The target is a Co-chaperone DjlA N-terminal domain-containing protein from Bacteroidota.

Target sequence: MPNNRTNKTIAGYHLLMILSAVDYRIGAEEDAVIRDYIVEEFPFRVNLDKQMDIISNLRHDEWENHFQKMMDDFYDDSTEAERDSLLRFAIKLSAADNVITKEENYYLNLLFNAWKPE

Starting minibinder: SDITHEELRIIGKYFKAMEYLTNEEYEKSLKLMEKVKKLFEEAGAPEKTMSLVDKNISEIKSKIKEAQ

Here is the predicted structure of the unmutated complex.
């Protein structure tokens, strides 16, 4: 139990996949875009197929608590530059087609309140 | 083409203003969204961004009118 913290690569993948899922963008194409970002930004070896399986088995009512944990774990394992990078990508991902939904705005606001409180 | 550090800060305030709107806190939403507009203008935001913010301001003002 002492090493239950999720590393920033895994936590970042979970955050982006949930943000995509709340906007109903949960296909292989979206997963591929997110994986390409994660691998380029964080060159650590991780099993993202296993992580995708974990995320896909989350019930919708589990998403917020899980997102909060991944936010905390990413913060504890990352630099401000890495957090800014993830925020930039999340905005680009969310704005790719149009208007950000109410649920997606809620999760983006959680990130900004936690990481850019000023 | 990349979002600047200053733009990230402004975007954070934008999401907070939208949350006020969702929660029907229209006066708080309007006050913050007008601040967001001014900050984006000062940062040189593109016309698309300014149009989006103006649309939101118009919608919030309309909601305030309906609530009297």
């Amino acid at each position: 139990m002492p090493n239950n913290r999720t590393n920033k690569t895994i936590a970042g993948y979970h955050l982006l996949m949930i943000l995509s899922a709340v906007d109903y963008r949960i296909g292989a194409e979206e997963d591929a875009v997110i994986r390409d970002y994660i691998v380029e930004e964080f060159p650590f070896r991780v099993n993202l197929d296993k992580q995708m399986d974990i995320i896909s088995n989350l019930r919708h009512d589990e998403w917020e608590n899980h997102f909060q944990k991944m936010m905390d774990d990413f913060y504890d394992d990352s630099t401000e530059a890495e957090r800014d990078s993830l925020l930039r990508f999340a905005i680009k991902l969310s704005a790719a087609d149009n208007v950000i939904t109410k649920e997606e705005n809620y999760y983006l606001n959680l990130l900004f309140n936690a990481w850019k409180p000023e | 083409s990349d979002i600047t550090h200053e733009e990230l800060r402004i975007i954070g305030k934008y999401f907070k203003a939208m949350e006020y709107l969702t929660n029907e806190e229209y006066e708080k939403s309007l006050k913050l969204m007008e601040k967001v507009k001014k900050l984006f203008e000062e940062a040189g935001a593109p016309e698309k961004t300014m149009s989006l913010v103006d649309k939101n301001i118009s919608e919030i003002k309309s909601k305030i009118k309906e609530a009297q």

Every structure and binding effect described here comes from computation, and none has been measured.

We begin with three mutations in the binder's first helix: arginine 9 to lysine, methionine 18 to valine and threonine 22 to asparagine. Arg9 rests against the target's Glu118, while Met18 and Thr22 only graze its Asn105 and Lys102, respectively. The variant is predicted to bind far better and becomes our reference, the design we build on and compare against. Lys9 hardly reaches Glu118, but Val18 settles against Asn105 and Asn22 against Lys102. The binder's unchanged Glu19 also gains a hydrogen bond to target Asn105 and packing with Tyr106 and Asn109. A closer fit along this stretch may explain the gain, though we cannot credit any single mutation.

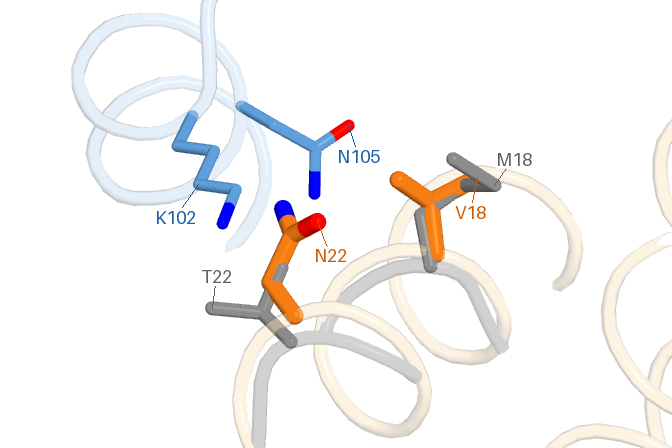
Threonine 22 to asparagine and methionine 18 to valine beside target Lys102 and Asn105, with old side chains gray, new ones orange and target residues blue. Here and below, any dashes link polar atoms that lie close in one sampled model; the description keeps to bonds found in a majority of the models.

Round two changes the binder's glutamate 19 to asparagine, replacing the side chain we just saw against target Asn105, Tyr106 and Asn109. Predicted binding is about the same, so the reference stays. Of those partners Asn19 keeps only Asn109, while the binder's Leu8, Lys13 and Phe15 pick up packing that may offset the losses.

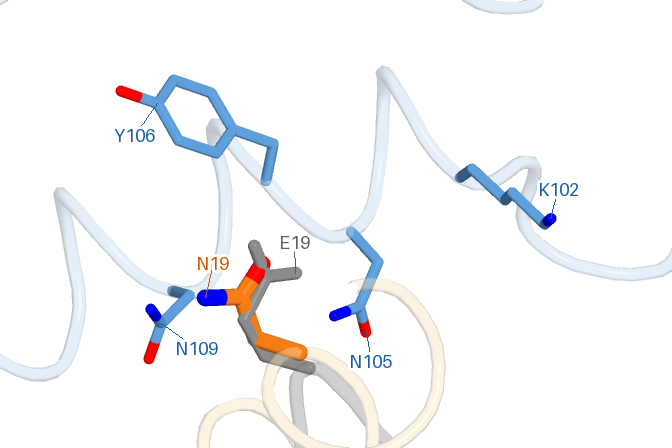
Glutamate 19 to asparagine, with target Asn105, Tyr106 and Asn109.

Near the start of the same helix, we next take histidine 5 to asparagine. His5 hydrogen-bonds to target Asp84 and Lys116 and also leans on that lysine. Again the prediction hardly moves, and we keep the reference. Asn5 bonds to target Arg88 instead, perhaps a fair exchange of polar partners. Farther along, binder Phe15 gains a backbone hydrogen bond to target Asn109, and binder Ile11 loses touch with target Phe112.

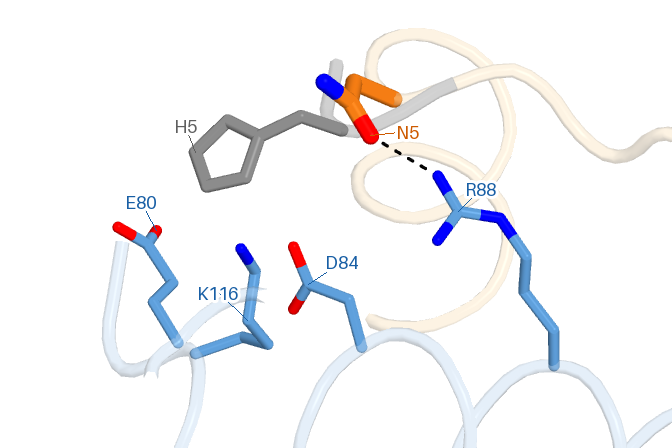
Histidine 5 to asparagine, among target Asp84, Arg88 and Lys116.

Round four combines leucine 8 to methionine, glycine 12 to threonine and phenylalanine 15 to tryptophan, all on one face of the binder's helix. Leu8 lies against target Asp84, Arg88 and Phe112, and Gly12 skims Asn109 and Phe112. Phe15 nestles among the target's hydrophobic Ile100, Leu108 and Phe112, with a backbone hydrogen bond to Asn105. This combination is predicted to bind far worse. The binder moves to another surface, where Met8 meets target Ala21, Ile55 and Trp63, Thr12 meets Ser56, and Trp15 finds a patch including Met17, Ile26 and Ile34. The original site may lack room for the added bulk.

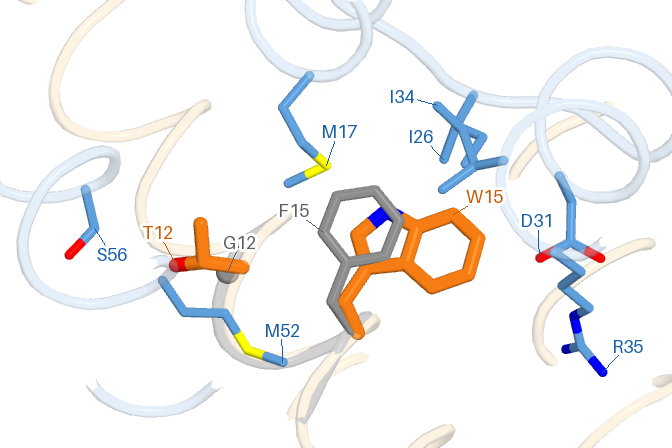
Phenylalanine 15 to tryptophan and glycine 12 to threonine near target Met17, Ile26, Ile34 and Ser56, with the old binder laid onto the new pose.

Back on the reference, consider leucine 8 to tyrosine, lysine 16 to glutamine and glutamate 19 to valine. Leu8 touches target Asp84, Arg88 and Phe112, Lys16 has a backbone hydrogen bond to target Asn109, and Glu19 engages Asn105, Tyr106 and Asn109. The prediction is for far worse binding. No reliable placement of the binder emerges, so we have no contacts to tell us which mutation is responsible.

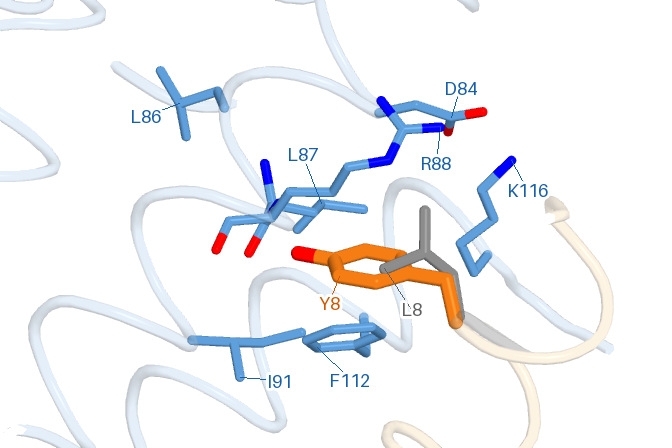
Leucine 8 to tyrosine near target Asp84, Arg88 and Phe112, with the variant laid onto the earlier pose.

Round six takes the binder's lysine 16 to tyrosine, valine 18 to isoleucine and glutamate 19 to aspartate. Between them, the old residues cover the target's Asn105, Tyr106 and Asn109. This design, too, is predicted to bind far worse. Its position on the target is uncertain, and we can only suspect that the changes together spoil the fit to this polar patch.

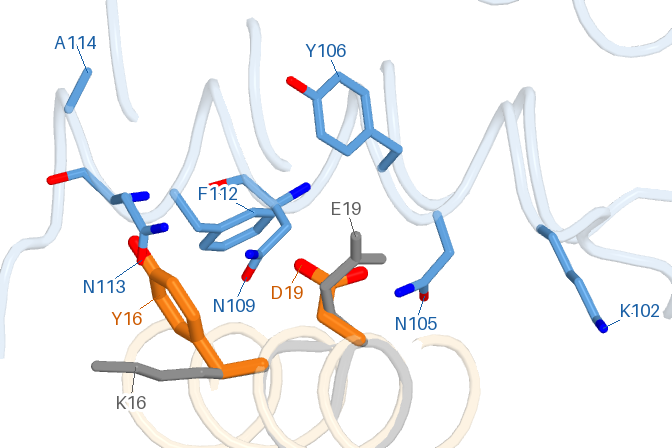
Glutamate 19 to aspartate and lysine 16 to tyrosine near target Asn105, Tyr106 and Asn109, with the variant laid onto the earlier pose.

Now take lysine 13 to arginine, where the binder's lysine forms a salt bridge with target Glu118. Binding is predicted to stay much as it was, and the lysine is kept. Arg13 retains the positive charge but only brushes Glu118, which suggests that this particular bridge contributes little.

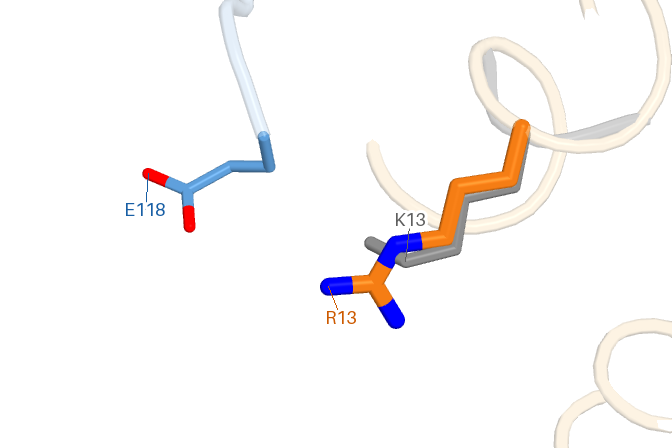
Lysine 13 to arginine, beside target Glu118.

In round eight the mutation is histidine 5 to glutamine, at the binder residue that links target Asp84 and Lys116. The variant is predicted to bind worse. Gln5 keeps the Asp84 hydrogen bond but loses Lys116, and binder Ile11 and Phe15 change contacts just as they do with asparagine. Since asparagine also gives up Lys116, that loss alone is no explanation. The difference may be that asparagine finds a new partner in target Arg88 and glutamine does not.

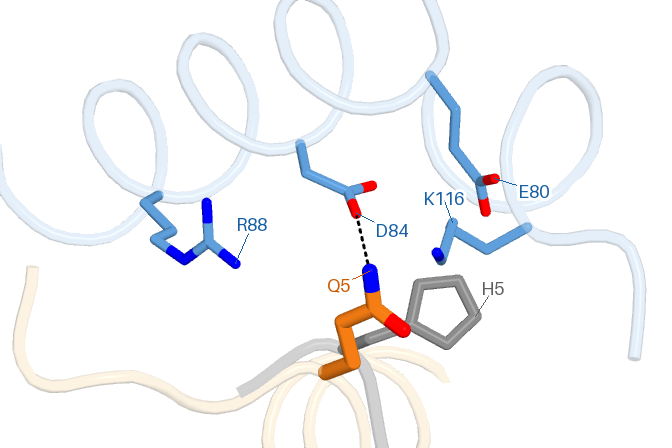
Histidine 5 to glutamine, among target Asp84, Arg88 and Lys116.

What about glutamate 19 to alanine? The binder's glutamate hydrogen-bonds to target Asn105 and lies along Tyr106 and Asn109. With alanine, predicted binding is far worse. Its methyl group scarcely reaches Asn105 and Asn109, although binder Leu8 gains contact with target Lys116. Recall that asparagine is tolerated here without the hydrogen bond, so the likely need is a side chain large enough, and perhaps polar enough, to sit against Asn109.

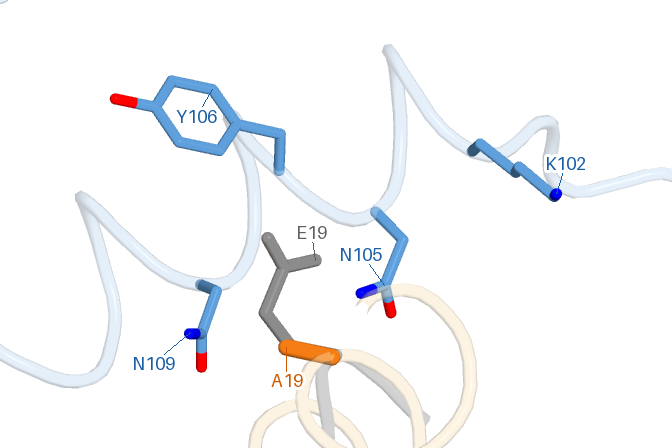
Glutamate 19 to alanine, facing target Asn105, Tyr106 and Asn109.

Round ten changes the binder's leucine 8 to tyrosine alone, at its seat against target Asp84, Arg88 and Phe112. It is predicted to bind far worse. There is no dependable pose, plausibly because a rigid, hydroxyl-bearing ring cannot fit where leucine does. This mutation could by itself account for round five, though that does not clear the other two.

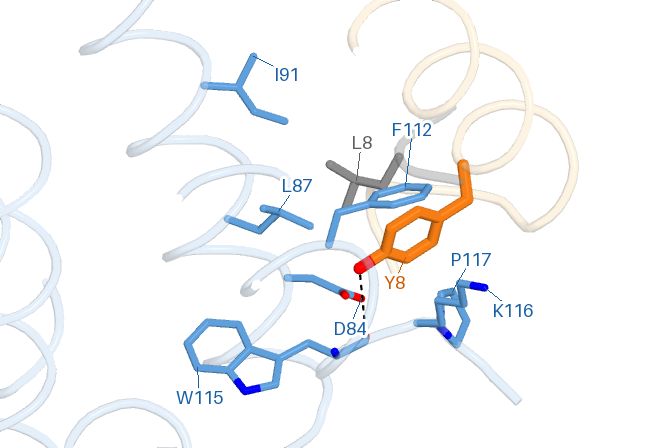
Leucine 8 to tyrosine, with target Asp84, Leu87, Phe112 and Lys116.

At the tip of the binder's opening loop, serine 1 to aspartate replaces a residue with no lasting target contact. The prediction is essentially unchanged, and the reference stands. Asp1 also stays free of the target, which probably explains why the added charge matters so little. New contacts appear from binder Asp2, Leu8 and Phe15 to target Arg88, Leu87 and Ile91, respectively, without evident benefit.

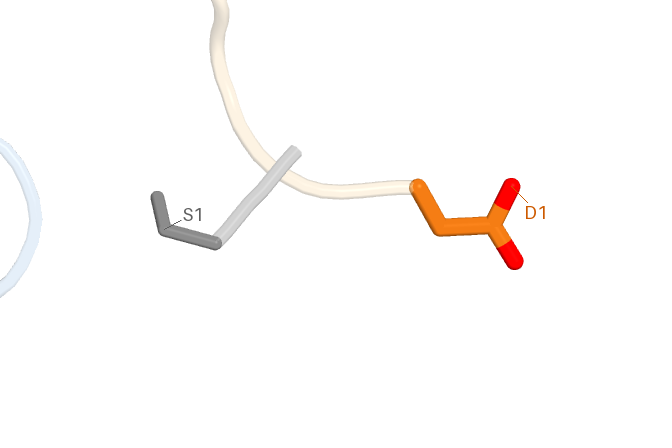
Serine 1 to aspartate, with the old binder laid onto the new pose and no target residue near enough to draw.

Round twelve takes the binder's glycine 12 to tyrosine. The glycine sits mid-helix, just touching target Asn109 and Phe112. Far worse binding is predicted. The binder cannot be placed with confidence, and a reasonable inference is that glycine's lack of a side chain lets the helix approach closely.

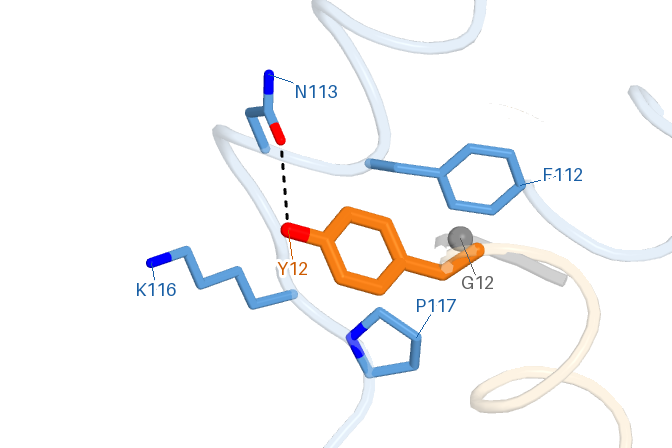
Glycine 12 to tyrosine, near target Phe112, Asn113 and Lys116.

Next come histidine 5 to tyrosine, lysine 13 to histidine and asparagine 22 to histidine. In the reference, His5 bonds to target Asp84 and Lys116, Lys13 pairs with target Glu118, and Asn22 rests on target Lys102. The trio is predicted to bind far worse. No trustworthy pose results. Disturbing polar contacts all along the helix may be too much, but we cannot divide the blame.

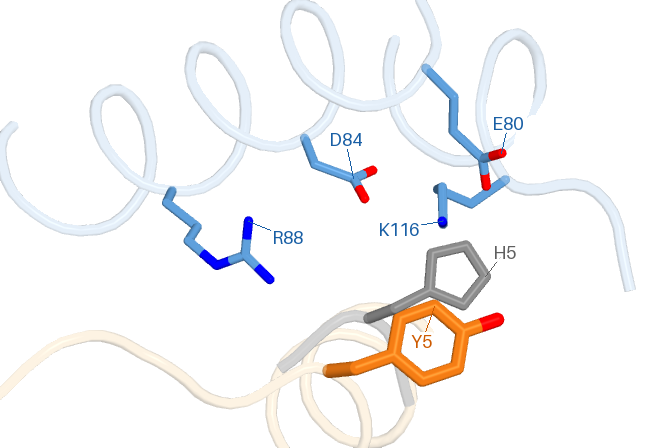
Histidine 5 to tyrosine, among target Glu80, Asp84, Arg88 and Lys116.

Round fourteen changes glycine 12 to phenylalanine, where the binder passes lightly over target Asn109 and Phe112. Predicted binding comes out far worse. Phe12 does pack against target Phe112 and Asn113, but binder Leu8 and Ile11 both lose Phe112, and His5 loses its hydrogen bond to target Lys116. Despite some gains elsewhere, the ring seems to displace its neighbors, a crowding that would explain tyrosine's result as well.

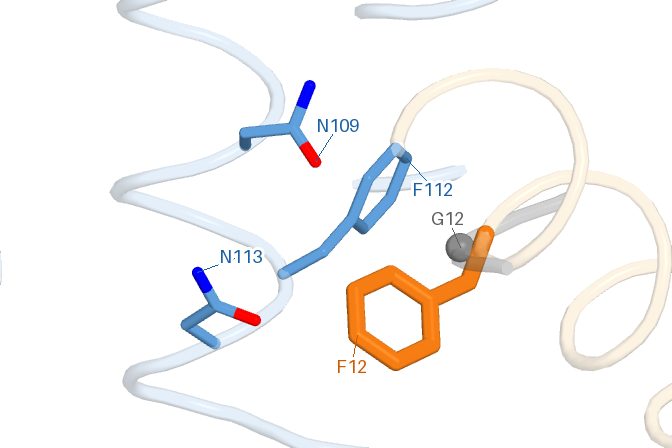
Glycine 12 to phenylalanine, with target Asn109, Phe112 and Asn113.

With valine 18 to methionine, the binder's original residue returns in place of one that presses on target Asn105. This design is predicted to bind better and becomes the new reference. Met18 only grazes Asn105, so its own contacts do not explain the gain. Elsewhere, binder Leu8 adds target Leu87 and Lys116, Lys9 forms a salt bridge with target Glu118, and Lys16 loses its backbone bond to target Asn109. Methionine generally suits a helix better than beta-branched valine, which may help the whole helix settle.

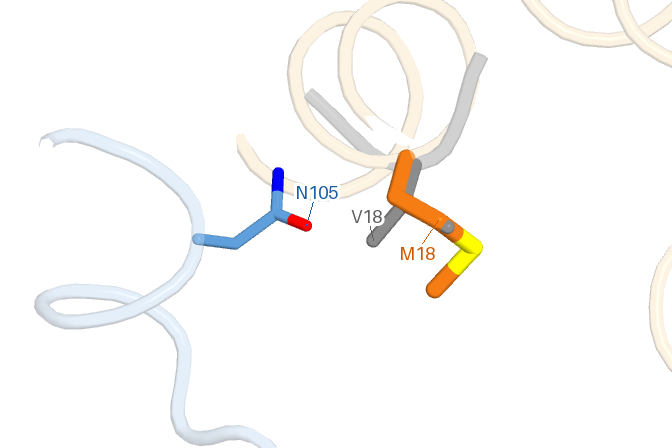
Valine 18 to methionine, beside target Asn105.

From this reference, round sixteen takes isoleucine 3 to methionine. Ile3, in the binder's opening loop, lies against target Arg88 and makes a backbone hydrogen bond to it. The result is predicted to bind worse. Met3 keeps both interactions, and it and binder Phe15 now reach target Ile91. However, binder Leu8 loses target Leu87, and Lys9 loses its bridge to target Glu118. Those losses, or methionine's greater flexibility, may outweigh the new packing.

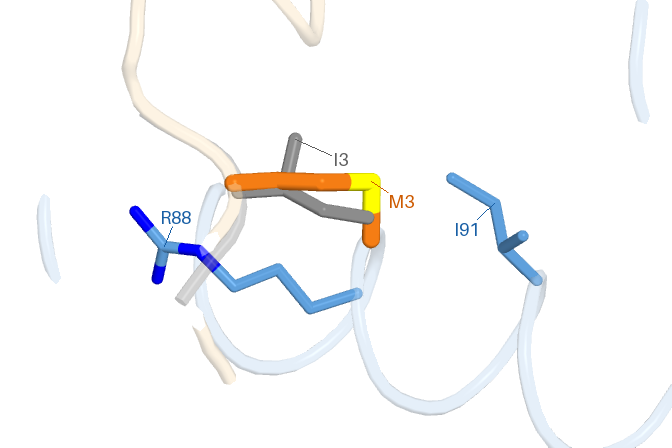
Isoleucine 3 to methionine, with target Arg88 and Ile91.

The best design overall is therefore the one from round fifteen: SDITHEELKIIGKYFKAMEYLNNEEYEKSLKLMEKVKKLFEEAGAPEKTMSLVDKNISEIKSKIKEAQ

It is predicted to bind far better than the start, yet differs only by arginine 9 to lysine and threonine 22 to asparagine. The gain belongs to that pair, and no round separates the two.

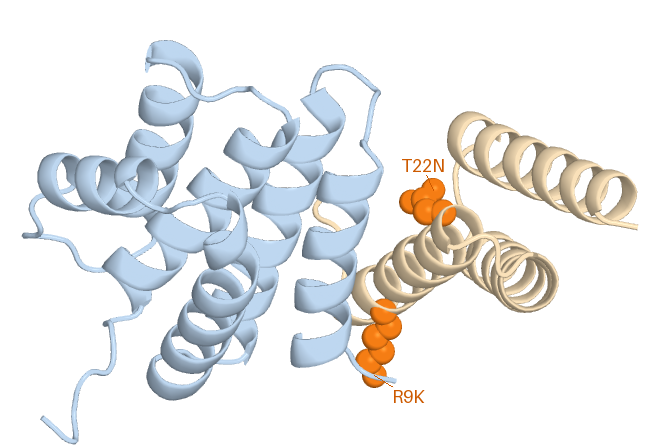
The whole final complex, with the target pale blue, the binder pale orange and the side chains that differ from the start as orange spheres.

So what does this target want? The predictions favor a helix whose hydrophobic Leu8, Ile11 and Phe15 gather around target Phe112 and extend to Leu87, Ile91, Ile100 and Leu108, with glycine at binder position 12 leaving room for the approach.

Around that core, they favor polar side chains. Binder position 5 takes histidine, bonding to target Glu80, Asp84 and Lys116, or alternatively asparagine. Position 19 takes glutamate or asparagine against target Asn109. The binder's Lys9 and Lys13 face target Glu118, its Asn22 meets Lys102, and its Ile3 holds the opening loop against Arg88. At binder position 18, methionine is preferred to valine.

The predictions argue against aromatic rings at binder position 12, tyrosine at 8, alanine at 19 and, less severely, glutamine at 5 and methionine at 3. They favor keeping the existing fit intact over adding a contact at its neighbors' expense.